# Single changes in a minibinder against a Methylobacterium ferredoxin protein

A cysteine in a glycine-flanked loop is the most distinctive residue of this site on the (2Fe-2S) ferredoxin domain-containing protein from Methylobacterium. Strands and helices supply much of the remaining surface, which a 66-residue minibinder meets with its first and third helices. All structures and effects on binding described here are computed, not measured, and may be mistaken.

Target sequence: MASRSPARRTRNGHPDLAKHEKDTTVRTAKSGYSDIVLVCAKCTKRVGLKKDEIRGRLKREVKRRGLGGMTRVVSTGCLGPCPKRFVAVATSFSLSRNRIVLIDPEGNAEQALDTVYPPARRSE

Starting binder: SATREAVLAMQAYVIQKVRQLGGGKLTDKQKKRIIDDTTETLVMNGISRFLARQVAKALLKAAMEQ

Computed backbone of the complex, before any changes:
Amino acid sequence: MASRSPARRTRNGHPDLAKHEKDTTVRTAKSGYSDIVLVCAKCTKRVGLKKDEIRGRLKREVKRRGLGGMTRVVSTGCLGPCPKRFVAVATSFSLSRNRIVLIDPEGNAEQALDTVYPPARRSE
Amino acid sequence: SATREAVLAMQAYVIQKVRQLGGGKLTDKQKKRIIDDTTETLVMNGISRFLARQVAKALLKAAMEQ
């Protein structure tokens, strides 16, 4: 089944948001890019954890990986899915696929962030 | 992808808007305007309306907490 069924590809009336008037100010100051990680606080409480527990795990692991200035982890309300045993999380990447990431609350911080940002081959 | 770029662009837009409107204390009408505009832009870039609205709310919350 195709992952992209609405292929209407109509681009009249509204420009794409691909323009970035601010991206030209960067020279060689940094090597990463910004992202936002949205963590459902209600899901976190529903699985029996303190409201901020999953956000905290993700934030700590982001910092441990050296991404603390480039990635912001924010608590949010409902993201749509209301799973009984998982915590819903979204990033710009999962949103680009209209997907919500489901984190196992019994895993550790490293596993949680790997679910959000699956490790690819390290080809650096 | 264009969708991911839209999410990141809307993050920047919402931060800028909150800053222009006096930081983290916005009226309900101002919040609704930002959320609605962000939602529509995300929908036009391929995100479902429900999810786009939740993303817009989260982006606003994050911007107001700075």
């Amino acid at each position: 089944m195709a992952s992209r069924s609405p292929a209407r590809r109509t681009r009249n009336g509204h420009p794409d948001l691909a323009k970035h008037e601010k991206d030209t100010t960067v020279r060689t100051a940094k090597s990463g890019y910004s992202d936002i990680v949205l963590v459902c606080a209600k899901c976190t409480k529903r699985v029996g954890l303190k409201k901020d527990e999953i956000r905290g795990r993700l934030k700590r692991e982001v910092k441990r990986r050296g991404l603390g200035g480039m990635t912001r982890v924010v608590s949010t309300g409902c993201l749509g899915p209301c799973p009984k045993r998982f915590v819903a999380v979204a990033t710009s990447f999962s949103l680009s696929r209209n997907r919500i990431v489901l984190i196992d609350p019994e895993g550790n911080a490293e596993q949680a962030l790997d679910t959000v940002y699956p490790p690819a081959r390290r080809s650096e | 992808s264009a969708t991911r770029e839209a999410v990141l662009a809307m993050q920047a837009y919402v931060i800028q808007k909150v800053r222009q409107l006096g930081g983290g204390k916005l009226t309900d009408k101002q919040k609704k305007r930002i959320i609605d505009d962000t939602t529509e832009t995300l929908v036009m870039n391929g995100i479902s309306r429900f999810l786009a609205r939740q993303v817009a709310k989260a982006l606003l919350k994050a911007a107001m907490e700075q």

Each mutant is compared with the template, the best design up to that point. A change is carried forward only where stated.

## Q66S

The binder's terminal loop residue, Q66, only grazes target R72. With serine there, the mutant ranks level with the template. S66 makes no lasting target contact, suggesting that the original touch matters little.

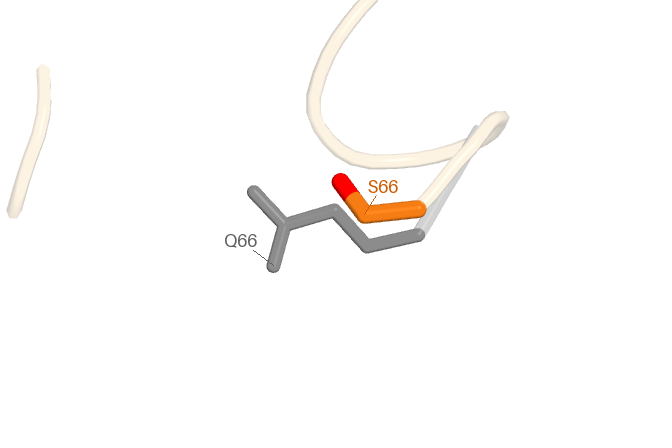
Q66S, with the old side chain gray and the new one orange; target residues, blue in close-ups, are too distant to appear here. These views use one predicted model apiece and draw its polar contacts as dashes; the text counts only contacts that most of the models share.

## Q54F

Q54, on binder helix 3, brushes target T76, C78 and L79. The phenylalanine mutant comes out behind in the prediction. It cannot be placed reliably on the target; perhaps a rigid ring fits poorly beside the cysteine loop.

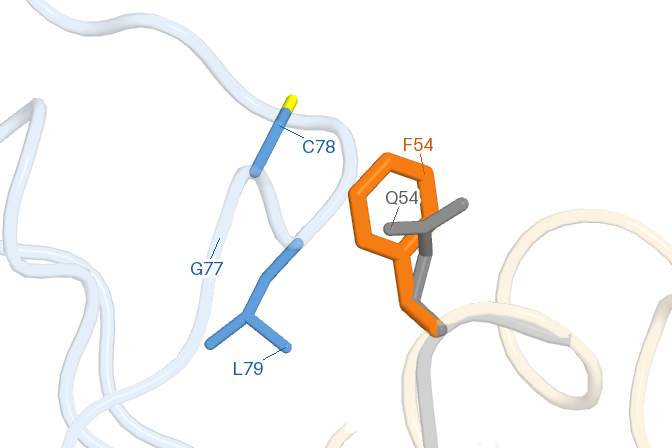
Q54F beside target G77, C78 and L79.

## L8R

Arginine replaces L8 of binder helix 1, which rests against target S34 and D35. This mutant ranks lower, and its position on the target is uncertain. The nearby aspartate could in principle pair with arginine, but the shorter, nonpolar leucine seems to fit better.

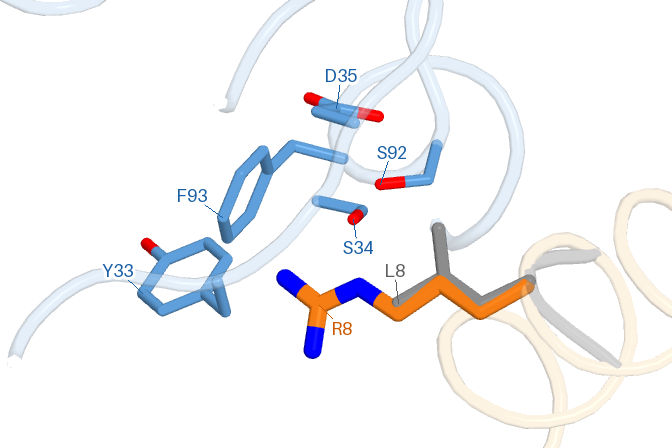
L8R with target Y33, S34, D35, S92 and F93.

## A58D

A58, on binder helix 3, sets its methyl group against target T76. Aspartate puts the mutant behind in the prediction. No dependable model of the complex emerges, though burying a charge against the target strand is a plausible cost.

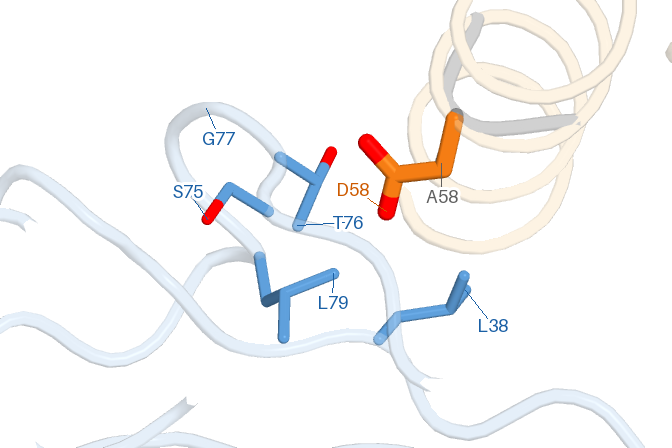
A58D with target L38, S75, T76, G77 and L79.

## V7I

On binder helix 1, V7 touches S92 and L95 of a target helix. The isoleucine mutant ranks higher and becomes the template. I7 keeps the same partners, while binder F50 gains contact with target L79. The extra carbon probably fills the space better while preserving valine's branched, nonpolar character.

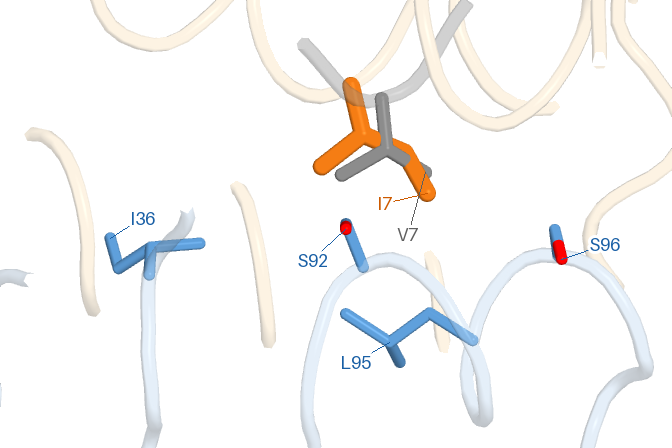
V7I with target I36, S92, L95 and S96.

## Q11M

Methionine takes the place of Q11, which lies one turn further along binder helix 1, against target I36. The mutant comes out far ahead in the prediction, and the change is kept.

M11 reaches target I36, L38, S92 and L95, and the binder shifts. Its I7 now meets target S96, and its L8 and I15 meet target I36, while binder F50 and L59 lose target L79 and I36, respectively. In this template, a flexible nonpolar chain probably suits the largely hydrophobic patch better than an amide does.

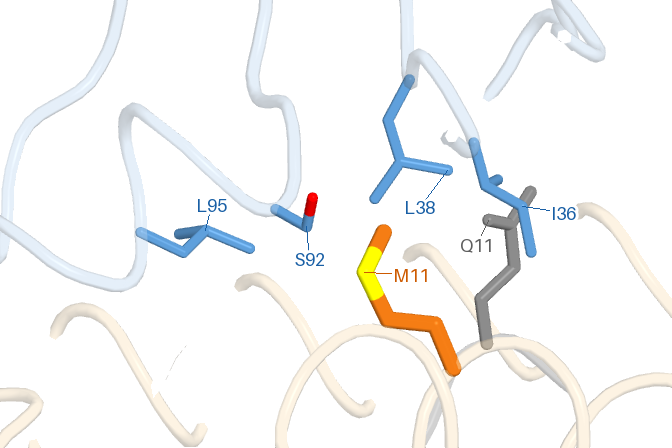
Q11M with target I36, L38, S92 and L95.

## I15E

Binder I15, also on helix 1, now leans on target I36. Changing it to glutamate leaves the ranking about the same. E15 only skims target Y33, and the binder moves: its F50 gains target C78 and L79, and its L51 gains L79, while its I7 and L8 lose some contacts. These gains and losses may cancel.

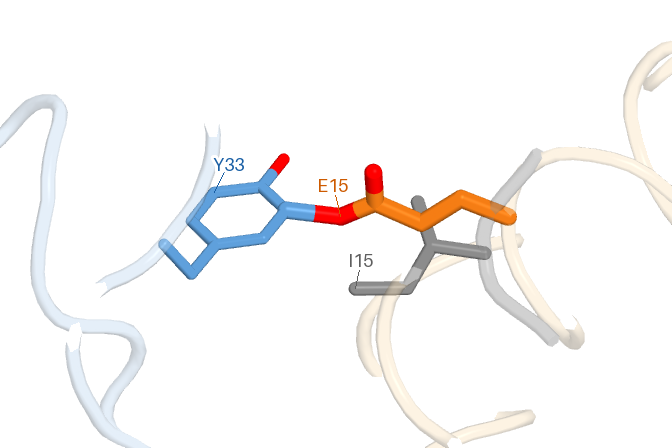
I15E beside target Y33.

## I15D

Aspartate replaces the same binder I15, the neighbor of target I36. This mutant ranks higher and is the new template. D15 forms a salt bridge with target R72. As the binder shifts, its M11 gains target D35 and its F50 gains C78 and L79, while its I7 loses S96 and its L8 loses D35 and I36. Since glutamate brings no gain, the shorter side chain probably places the charge more usefully.

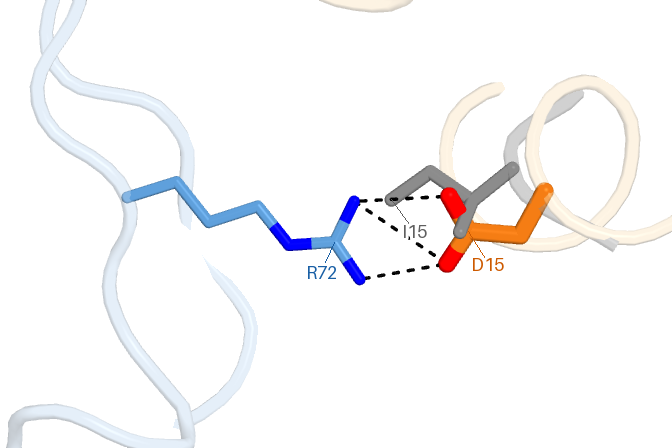
I15D beside target R72.

## I7H

Binder I7 sits against target S92 and L95. With histidine in its place, the mutant falls far behind in the prediction and finds no convincing docked position. A flat, polar ring probably suits this spot much less than valine or isoleucine does.

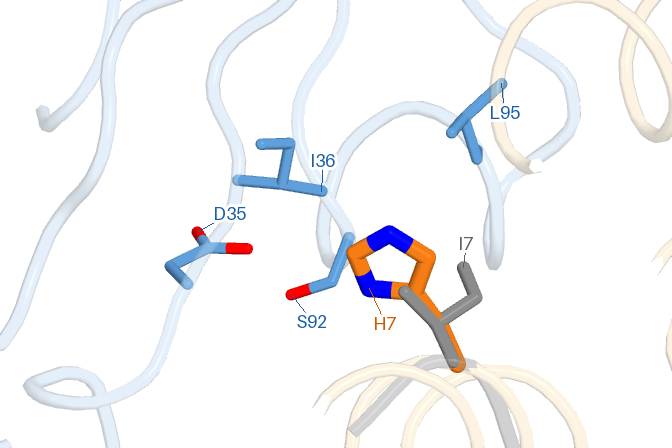
I7H with target D35, I36, S92 and L95.

## M11Q

Binder M11, now touching target S34, D35, I36 and R72, reverts to glutamine. The ranking hardly moves, and the template keeps methionine. Q11 lies against target R72. Methionine's earlier advantage may have faded because, with binder D15 present, it no longer reaches target L38 and L95.

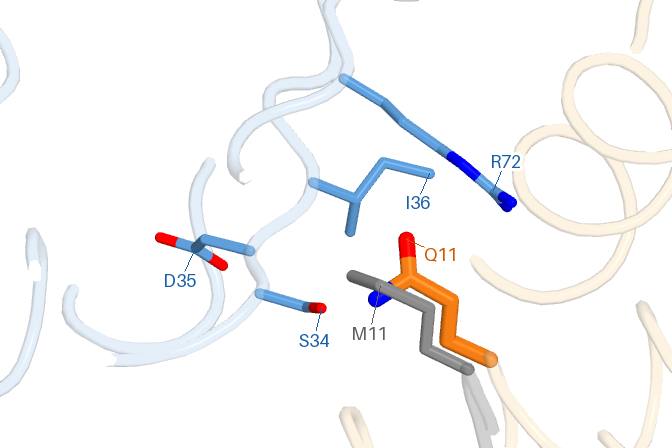
M11Q with target S34, D35, I36 and R72.

## L59I

In the current template, L59 of binder helix 3 again contacts target I36. Its isomer, isoleucine, comes out ahead in the prediction and is carried forward. I59 touches the same residue, so the contacts do not explain the gain; a subtly better shape is possible.

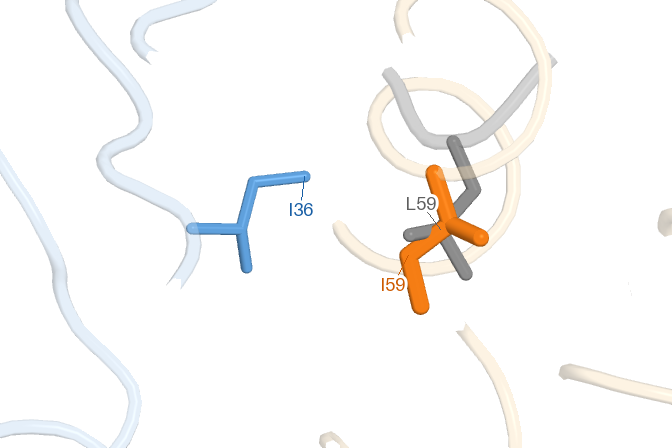
L59I beside target I36.

## K25N

K25 lies in a binder loop and has no stable contact with the target. The asparagine mutant ranks alongside the template. N25 finds no partner either, consistent with a position outside the interface.

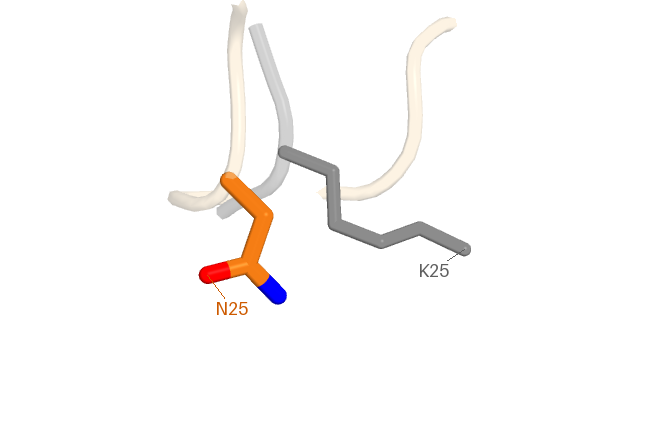
K25N, with no target residue near enough to be drawn.

## M11Q, repeated

Glutamine again replaces binder M11, which touches target Y33, D35 and I36 in the template carrying I59. Neither version comes out clearly ahead, so methionine stays. Q11 rests on target I36 and hydrogen-bonds to R72, which may offset the lost packing.

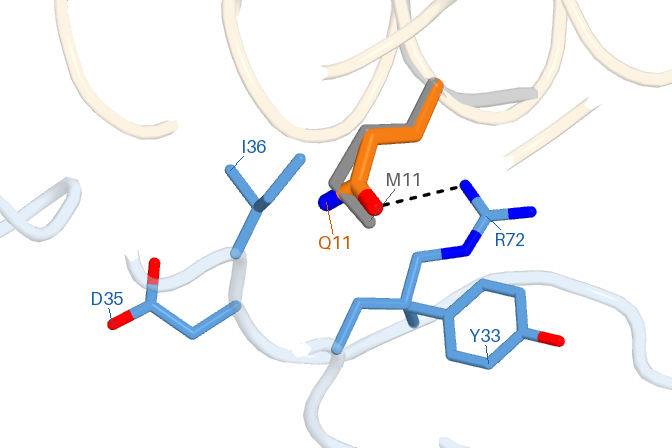
M11Q with target Y33, D35, I36 and R72.

## D15P

In this template, binder D15 lies against target Y33 and hydrogen-bonds to it. Proline ranks lower. P15 has no persistent target contact, binder L51 loses target L95, and binder L8 and M11 rearrange around target S34 and D35. Losing the polar interaction may contribute, as may proline's tendency to distort a helix.

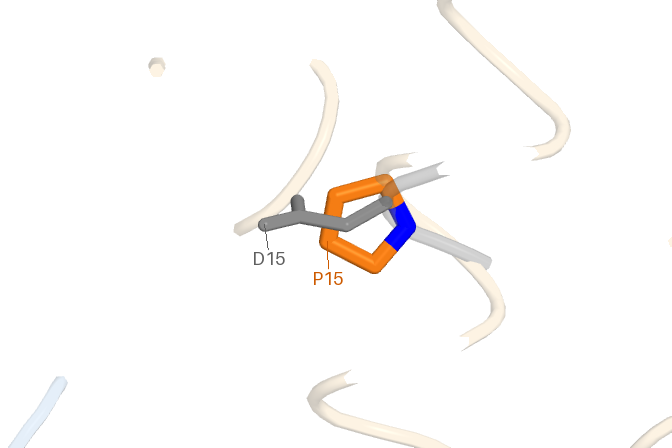
D15P, with no target residue within drawing distance.

## E5V

Valine replaces E5, a residue of binder helix 1 with no regular partner on the target. The prediction is essentially a tie. V5 also stays unengaged, and new hydrogen bonds from binder Q66 to target Y33 and R72 bring no evident benefit.

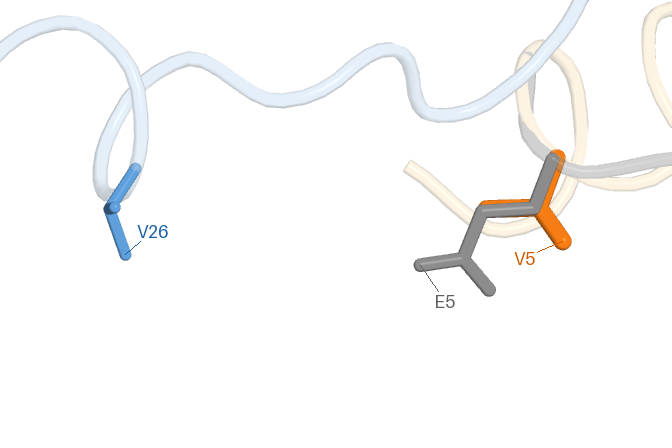
E5V with target V26.

## A58Y

Binder A58 now nestles against target L38 and V74. The tyrosine mutant ranks far lower, with no trustworthy placement on the target. Together with the aspartate result, this suggests a tight space suited to a small, uncharged side chain.

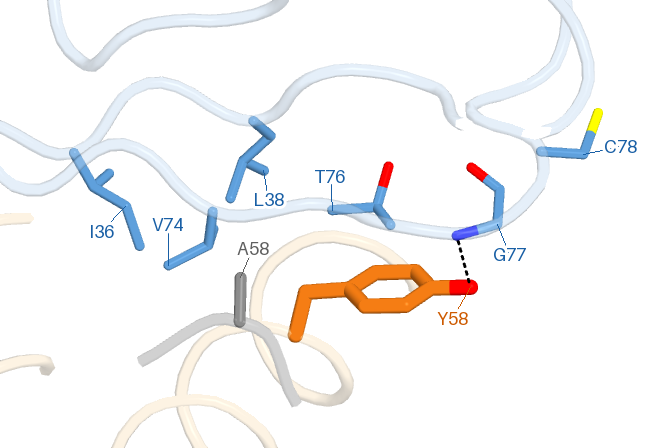
A58Y with target I36, L38, V74, T76, G77 and C78.

## The resulting design

The best design carries V7I, Q11M, I15D and L59I. It ranks far higher than the start, and its interface is predicted with confidence.

Final binder: SATREAILAMMAYVDQKVRQLGGGKLTDKQKKRIIDDTTETLVMNGISRFLARQVAKAILKAAMEQ

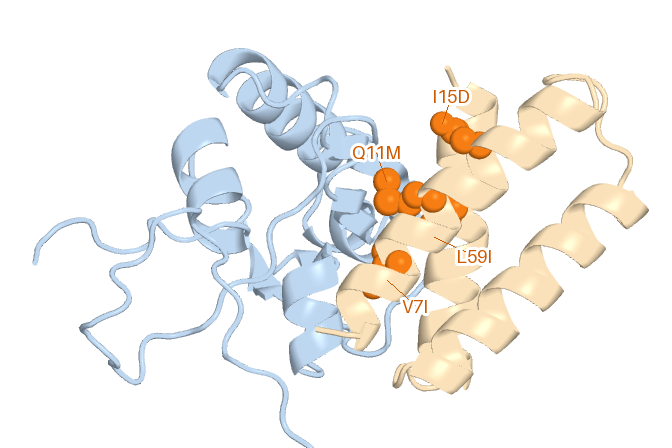
The whole final complex, with the target pale blue, the binder pale orange and the side chains from V7I, Q11M, I15D and L59I as orange spheres.

## What the predictions favor

The predictions favor a nonpolar center with polar contacts around it. On binder helix 1, isoleucine is preferred at position 7, against target S92 and L95, and leucine over arginine at 8, against S34. Aspartate at 15 does best, modelled with either target R72 or Y33. Methionine at 11 helps greatly in one setting, but glutamine matches it once D15 is present.

On binder helix 3, the predictions favor a small alanine at 58, against target L38 and V74, and isoleucine at 59, against I36. Binder F50, L51 and V55 cover target C78, L79, L95 and L38. Binder R4 and K61 add hydrogen bonds, and E65 pairs with target R55. These supporting positions are not varied, so their preferences remain untested.

The changes to avoid in the binder are histidine at 7, arginine at 8, proline at 15, phenylalanine at 54, and aspartate or tyrosine at 58. Those tried at 5, 25 and 66, on the fringe of the interface or outside it, make little predicted difference.